The starting design is an antibody Fv modelled against RaiA, a bacterial ribosome-associated translation inhibitor.

Starting Fv: VH: EVQLQQSGVELVRAGSSVKMSCKASGYTFTDYRMNWVKQRPGQGLEWIGYNRPFLGDTTYNEKFKGKTTLTVDKSSNTAYMQLRSLTSEDSAVYFCAREIPGYDGIYLDYWGQGTTLTVSS VL: DIQMTQIPSSLSASLGDRVSISCRASQDIEKNLNWYQQKPDGTIKLLIYFASNLYSGVPSRFSGSGSGTDYSLTISNLEQEDIATYFCQQTLDTPYTFGGGTKLEIK

RaiA: MEIKIHSAVSINKGFEEYIKDKFDRLKKFLFDEGGAEFHIKKEGSVYISEIKIHSKSHNIFIKEEDNDINKSVEKLFDRAKEQTRKMHDKVVARNKI

Predicted starting complex, target first:
């Protein structure tokens, strides 16, 4: 399960590691299936971050923005964690029958 | 406030093992990598490795892979370093340090006070 | 592994002086360079990250500069509390290697 990083701004190896780390934290809720695409761009003074998480049974799209690139990415992954957790819990509850 | 409280001075015999601790407080322990650094007397700093507390995995400096084991206990917010087959070369001060990642690079913003290890024959 | 060469290894200066410490990497580290201060009691604190960013609470008399392979830490208006050993560190790639250190003494 991998994340593809697409950036319209210059990013360094440390920032790529940061994004991959954030995604690795989500894997426990994704049943080790599918993949993700991360996008980051700057429009004016604002950094816009997006993630699409996809599998056969899951499709999550999140978009966040902030003037601070770190906060844009942090907000994005906080929401992604909440949504992947919700989907994980729904699948677990449905399969108890 | 962020604090990294390390275990006390260790005096141990060559050939034995030691396990030292780094207790974190004032932040969410699982959000940041924990680094370990060695400082021998009169020498510089040597990076040992880091642990990712949320995932429980570790990245080692190759020099330390056979010597050290880095672990965490999420329930107690504590990182551990075990050194085995101790020799006089392992006598040093050992630091833990919190890693901050981001767009502006990676750095170690808070450091523990250090644990002094003395290995006797 | 990325080698970090730090000069000088020791430095003696007077109160109020301006001093600079040089750090050279064996390859381009893309400004992934940090500076740390180790006080005589052994405590270590971050001063500068990403070559030139002043860490919160660090006095403005500390500054960092550089790019590529060549970096420097400058301390202006030296004070007694600046007696310490200073280390650079690269974090572009593991292992996160340190420079050999610069011991600063004040006359």
């Amino acid at each position: 399960m991998e994340i593809k990083i697409h950036s319209a701004v210059s990013i360094n190896k440390g920032f790529e590691e940061y994004i991959k780390d954030k995604f690795d934290r989500l894997k426990k809720f994704l049943f080790d299936e599918g993949g993700a695409e991360f996008h980051i761009k700057k429009e004016g003074s604002v950094y816009i971050s997006e993630i699409k998480i996809h599998s056969k049974s899951h499709n999550i799209f999140i978009k966040e923005e902030d003037n601070d690139i770190n906060k844009s990415v942090e907000k994005l992954f906080d929401r992604a964690k909440e949504q992947t957790r919700k989907m994980h819990d729904k699948v677990v509850a449905r399969n108890k029958i | 406030e962020v604090q990294l409280q390390q275990s006390g001075v260790e005096l141990v015999r060559a050939g034995s093992s030691v396990k030292m601790s780094c207790k974190a407080s004032g932040y969410t322990f699982t959000d940041y990598r924990m680094n370990w650094v060695k400082q021998r007397p009169g020498q510089g700093l040597e990076w040992i490795g880091y642990n990712r507390p949320f995932l429980g995995d570790t990245t080692y400096n190759e020099k330390f892979k056979g010597k050290t084991t880095l672990t965490v206990d999420k329930s107690s917010n504590t990182a551990y370093m075990q050194l085995r087959s101790l020799t006089s070369e392992d006598s040093a001060v050992y630091f833990c340090a919190r890693e901050i990642p981001g767009y502006d690079g990676i750095y170690l913003d808070y450091w523990g006070q250090g644990t002094t290890l003395t290995v006797s024959s | 592994d990325i080698q970090m060469t730090q000069i000088p290894s020791s430095l003696s200066a007077s109160l109020g002086d301006r001093v600079s410490i040089s750090c050279r990497a064996s390859q381009d580290i893309e400004k992934n360079l940090n500076w740390y201060q180790q006080k005589p009691d052994g405590t270590i604190k971050l001063l500068i990250y990403f070559a030139s960013n002043l860490y919160s609470g660090v006095p403005s008399r500390f500054s960092g500069s550089g790019s590529g392979t060549d970096y420097s830490l400058t301390i202006s208006n030296l004070e007694q509390e600046d007696i310490a050993t200073y280390f650079c560190q690269q974090t572009l790639d593991t292992p996160y290697t340190f420079g050999g250190g610069t011991k600063l003494e004040i006359k």

Every structure and outcome here is a prediction, with no measurement behind it. Binder residues carry H: or L: for the heavy or light chain, target residues have no prefix, and numbering is sequential along each chain.

The Fv sits on a largely helical surface. H:R33 forms salt bridges with E17 and D21, H:R52 with D21 and D24, and H:D31 with R25, which also hydrogen-bonds to the backbone of H:T30 and H:D31. H:F54 and H:L55 rest alongside. In CDR-H3, H:P101 lies on Y18, H:I106 on G14, and H:Y103 among I11, F15 and I69. The light chain adds a salt bridge from L:D93 to K13. Each step modifies the best design so far, called the parent.

Step 1 makes the replacements H:F54M and L:L92E, and computed binding goes down sharply. In the parent, the H:F54 ring in CDR-H2 lies against R25 and K28, while L:L92 only grazes K13. Methionine may cover those long side chains less well than a flat ring, but the variant cannot be placed reliably enough to tell.

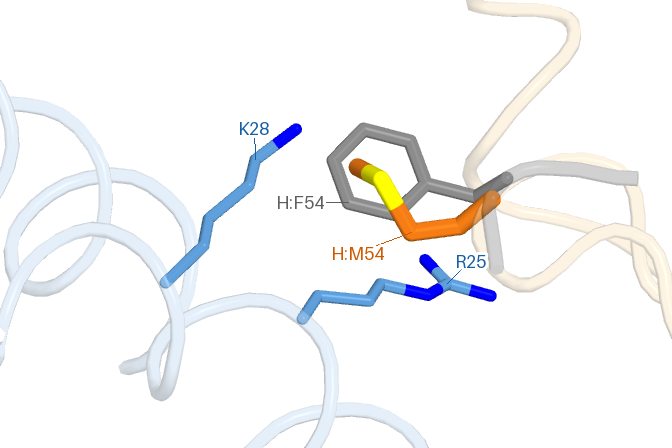
H:F54M beside R25 and K28, with the old side chain gray, the new one orange and target residues blue. Dashes in these pictures mark polar contacts in a single prediction; only those that persist from model to model count as bonds in the text.

Step 2 pairs H:I106L with L:E30I. Predicted affinity is much lower. H:I106 rests on G14, where the lack of a side chain exposes the helix backbone, and L:E30 in CDR-L1 hardly reaches N12. The replacements alter branching and remove a charge, but with no dependable model of the new complex, the cause stays open.

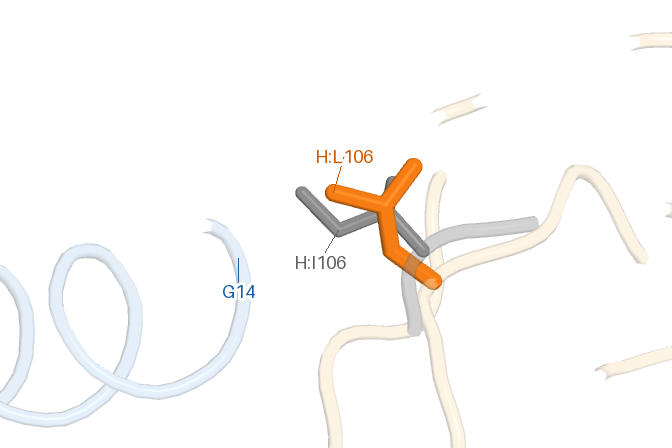
H:I106L next to target residue G14.

With H:D31Y and H:I106V, the step 3 variant is expected to be a far weaker binder. Its placement is uncertain. Tyrosine cannot reproduce the salt bridge from H:D31 in CDR-H1 to R25, and valine offers G14 less surface than isoleucine, so either change could contribute.

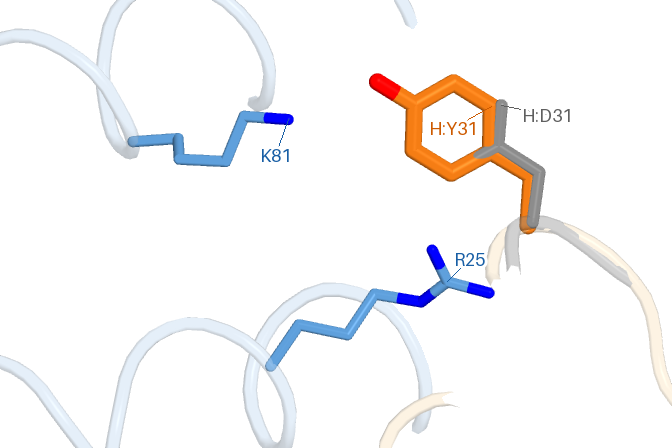
H:D31Y laid onto the parent's pose, with R25 and K81.

Step 4 introduces H:P101L and H:I106K, and computed binding goes up sharply. H:L101 keeps the contact with Y18 and extends to D21. H:K106 trades the isoleucine's contact at G14 for packing and a salt bridge with E17, while L:L92 settles against K13. Longer reach and a positive charge plausibly suit this acidic helix face, though the shares of the two replacements cannot be separated. Both are carried into the new parent.

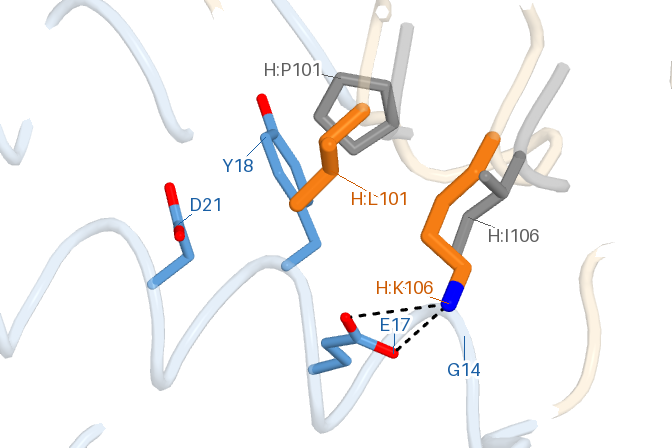
H:P101L and H:I106K with G14, E17, Y18 and D21.

In step 5, H:K106I together with L:F50E is expected to reduce affinity greatly. Returning to isoleucine removes the charge that pairs with E17, a likely cost. L:F50 in CDR-L2 only brushes N12, and the variant yields no trustworthy pose from which to judge the glutamate.

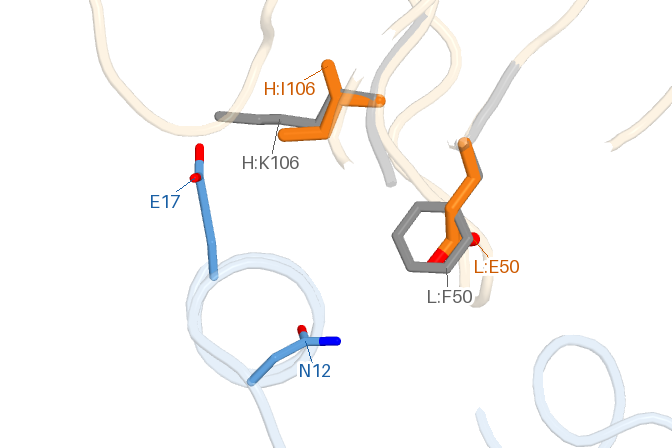
H:K106I and L:F50E superimposed on the parent's pose, near N12 and E17.

Step 6 combines L:F50E with L:L92E, and predicted affinity is far lower. L:E50 stays as marginal to N12 as the phenylalanine, and L:E92 in CDR-L3 gives up the leucine's packing on K13 for a glancing contact. In this model neither carboxylate finds a firm partner, which may leave the lost hydrophobic surface uncompensated.

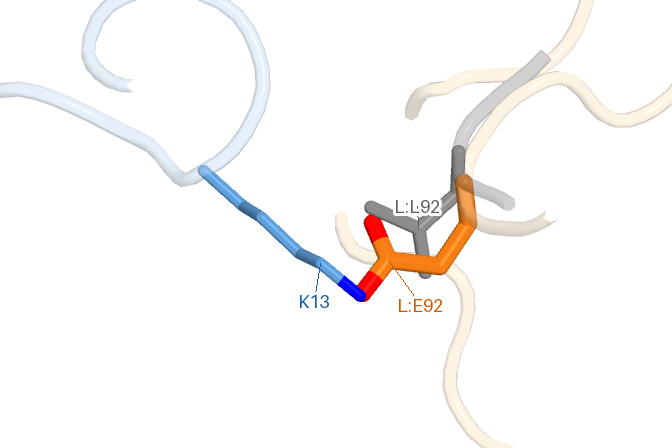
L:L92E beside target residue K13.

Step 7 tries H:T30N and H:L55R. Computed binding drops steeply. In the parent, H:T30 is only loosely near R25 and H:L55 leans on D24. Arginine might seem a match for D24, but it would also bring positive charge near R25 and K28. Repulsion remains a guess, since the variant has no reliable binding geometry.

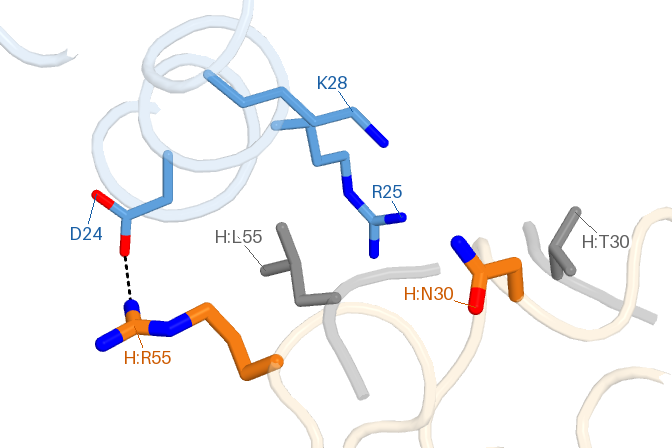
H:L55R and H:T30N with D24, R25 and K28.

H:K106Y and L:E30H, in step 8, are expected to give a much weaker binder. Tyrosine supplies bulk but cannot keep the lysine's salt bridge to E17. L:E30 merely skirts N12 and K13, so the heavy-chain change is the more obvious suspect, although the new contacts cannot be determined.

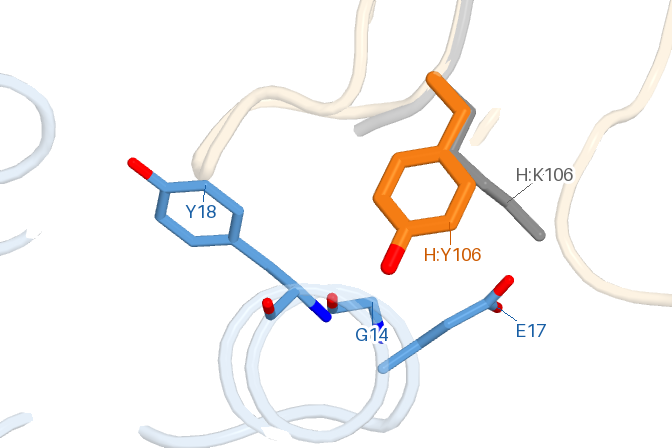
H:K106Y overlaid on the parent's pose, with G14, E17 and Y18.

Step 9 brings H:L55P and H:G102R, and predicted affinity is lower. Proline loses the leucine's hold on D24, while H:R102 engages G14, Y18 and N70 no more firmly than glycine does. Hydrogen bonds from the H:F54 backbone to K28 and from H:Y103 to the S10 backbone disappear. New packing of H:L101 on E17 and relief of a like-charge approach between H:K74 and K28 apparently do not compensate.

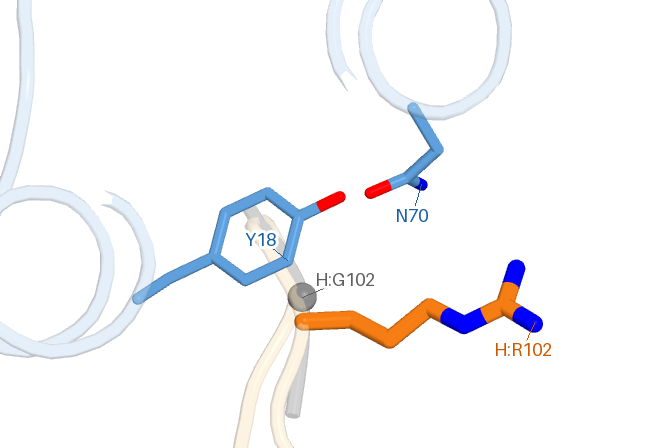
H:G102R near Y18 and N70.

For step 10 the replacements are H:D31G and H:R33I. Computed binding goes down a long way. They strip CDR-H1 of the charges that pair with R25, E17 and D21. No convincing complex emerges, consistent with these salt bridges helping to position the Fv.

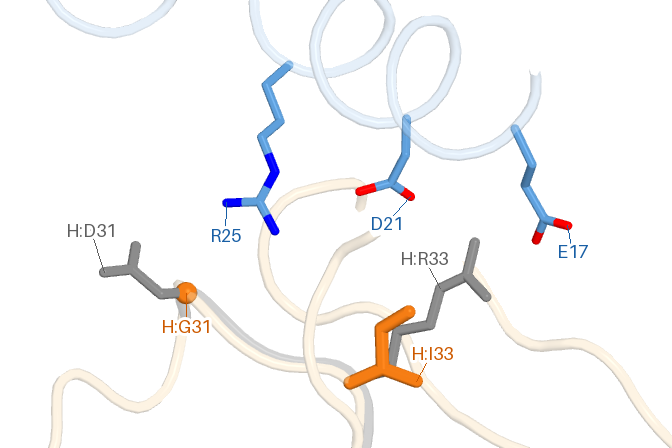
H:D31G and H:R33I laid onto the parent's pose, with E17, D21 and R25.

Step 11 changes the same positions with H:D31E and H:R33N, which is expected to reduce affinity substantially. The longer H:E31 keeps its backbone hydrogen bond to R25 but moves its salt bridge to K81. H:N33 hydrogen-bonds to R25 in place of the arginine's bridges to E17 and D21. Farther off, H:Y103 gains packing on N70 but loses hydrogen bonds to S10 and N70. The new polar contacts seem a poor exchange for the original charge pattern.

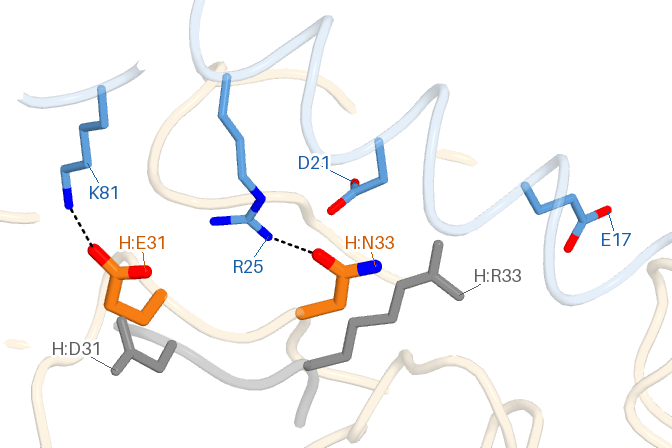
H:D31E and H:R33N among E17, D21, R25 and K81.

After H:D31A and H:L101N in step 12, predicted affinity is much lower. Alanine cannot pair with the charge of R25, and asparagine puts a polar amide where leucine covers Y18 and D21. Both are plausible costs, inferred from the parent because the variant's position is unresolved.

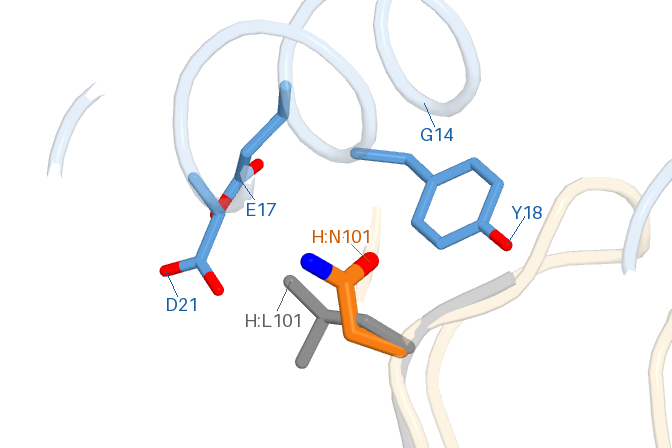
H:L101N superimposed on the parent's pose, with G14, E17, Y18 and D21.

Step 13 pairs L:F50E with L:T91V, and computed binding goes up. L:E50 now hydrogen-bonds to N12, turning a marginal contact into a defined one. H:L101 gains packing on E17, and H:G102 makes a backbone-to-backbone hydrogen bond with F15. Against that, H:F54 lets go of K28 and H:E99 approaches the like-charged E17. Neither L:T91 nor L:V91 holds the target steadily, so any effect of the valine is probably indirect. Given steps 5 and 6, the value of L:F50E appears to depend on its company. Both replacements join the parent.

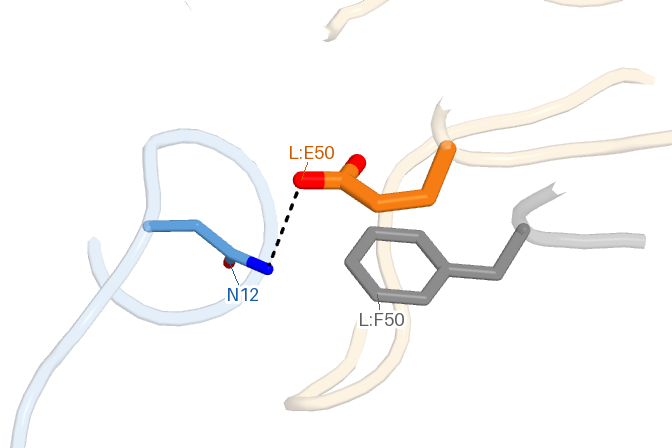
L:F50E beside target residue N12.

In step 14, H:D104E with L:L92E is expected to enhance affinity. Where H:D104 only skims N12 and N70, glutamate, longer by a methylene, hydrogen-bonds to N70. L:E92 exchanges packing on K13 for a salt bridge, which it does not form in step 6. H:K106 also spreads onto K13 and G14, while H:Y103 loses its bond to the S10 backbone. The gain probably reflects acids that reach their partners in this background, and this variant becomes the parent.

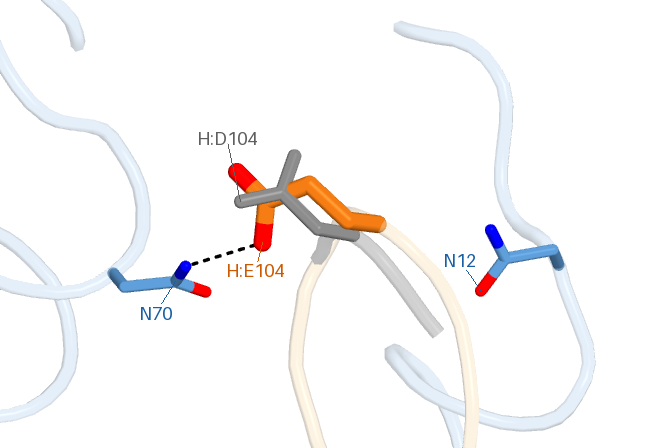
H:D104E with N12 and N70.

Step 15 restores two starting residues through H:L101P and H:K106I. Predicted affinity is far lower. Proline makes only faint contacts, where leucine lies across E17, Y18 and D21. Isoleucine still covers K13, G14 and E17 but has no salt bridge. The links from H:E104 to N70 and L:E92 to K13 also vanish, although L:E50 regains a hydrogen bond to N12 and H:E99 no longer crowds E17. Together, H:L101 and H:K106 seem to support contacts beyond their own.

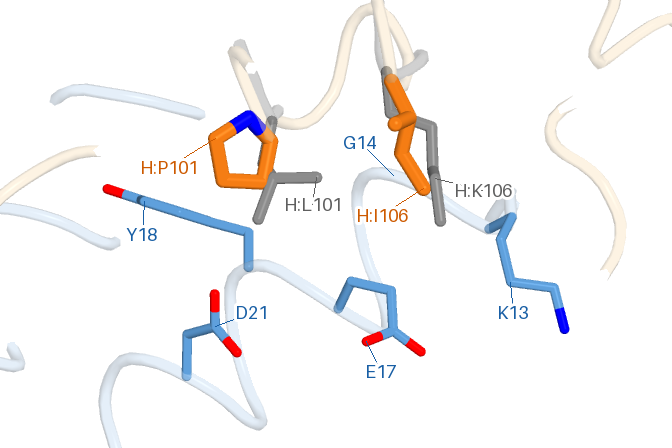
H:K106I and H:L101P with K13, G14, E17, Y18 and D21.

With H:L101N and L:Y96G, the step 16 variant is expected to be a weaker binder. H:N101 stays on Y18 and hydrogen-bonds to the G14 backbone, but no longer covers E17 and D21. Glycine removes the light touch of L:Y96 on E17. H:R33 gains packing on E17, while H:K106 withdraws from K13 and G14. The lost packing may outweigh the new bond, or the missing tyrosine may unsettle the loops.

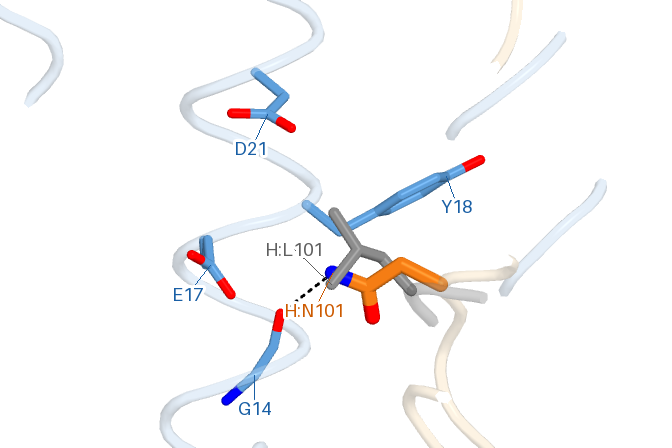
H:L101N near G14, E17, Y18 and D21.

Step 17 makes H:R33S and H:F54Y, and computed binding goes down steeply. Serine has neither the reach nor the charge to bridge E17 and D21, and tyrosine adds a hydroxyl to the ring lying on R25. The lost arginine is the likelier cause, but no firm pose confirms it.

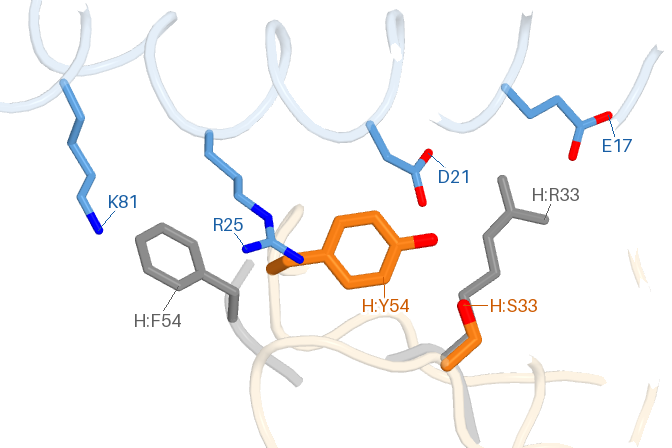
H:F54Y and H:R33S overlaid on the parent's pose, with E17, D21, R25 and K81.

Step 18 combines H:R52V with H:F54Y. Predicted affinity is much lower. Valine cannot replace the salt bridges from H:R52 to D21 and D24, and the variant cannot be positioned with confidence. Because H:F54Y accompanies an arginine loss both times, its own effect against R25 is unknown.

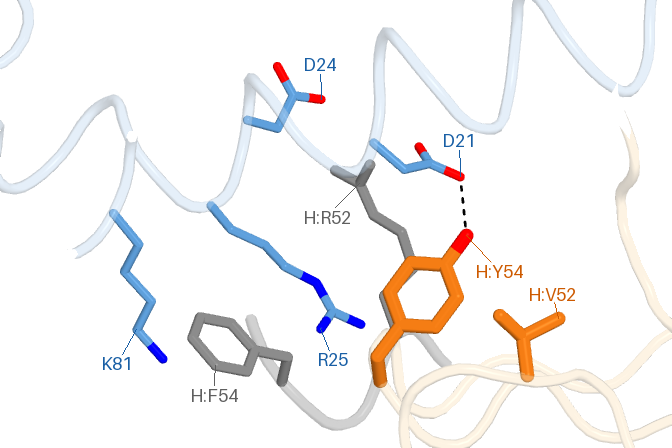
H:F54Y and H:R52V with D21, D24, R25 and K81.

The best design overall comes from step 14. It carries H:P101L, H:D104E, H:I106K, L:F50E, L:T91V and L:L92E. Its interface is confidently modelled, and its predicted affinity is far higher than that of the starting Fv.

Final Fv: VH: EVQLQQSGVELVRAGSSVKMSCKASGYTFTDYRMNWVKQRPGQGLEWIGYNRPFLGDTTYNEKFKGKTTLTVDKSSNTAYMQLRSLTSEDSAVYFCAREILGYEGKYLDYWGQGTTLTVSS VL: DIQMTQIPSSLSASLGDRVSISCRASQDIEKNLNWYQQKPDGTIKLLIYEASNLYSGVPSRFSGSGSGTDYSLTISNLEQEDIATYFCQQVEDTPYTFGGGTKLEIK

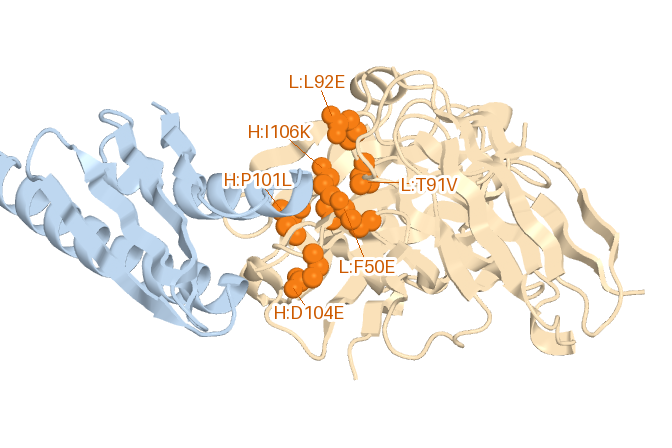
The final complex, with RaiA pale blue, the Fv pale orange and side chains that differ from the start as orange spheres.

Against RaiA, the predictions favor a binder that matches the charges along the helix from K13 to R25. The acidic stretch of E17, D21 and D24 is met by long, positive side chains at H:R33, H:R52 and H:K106. The basic residues at either end are met by acids, H:D31 for R25 and L:E92 for K13. Hydrophobic packing completes the fit, with H:L101 across E17, Y18 and D21, H:F54 on R25, and H:L55 on D24. The aromatic H:Y103 lies on F15 and I69, though no step tests a replacement there.

At the edge, the predictions favor glutamates when they reach a partner: H:E104 at N70, L:E92 at K13, and L:E50, which rests against N12 in the final model. The light-chain glutamates appear in improved designs only alongside L:V91, so they are best treated as a set. Since all replacements come in pairs, advice on single positions remains an inference. The predictions argue against removing the arginines, disturbing the pairing of H:D31 with R25, neutralizing H:K106, trading H:L101 for proline or asparagine, and adding charges that find no partner.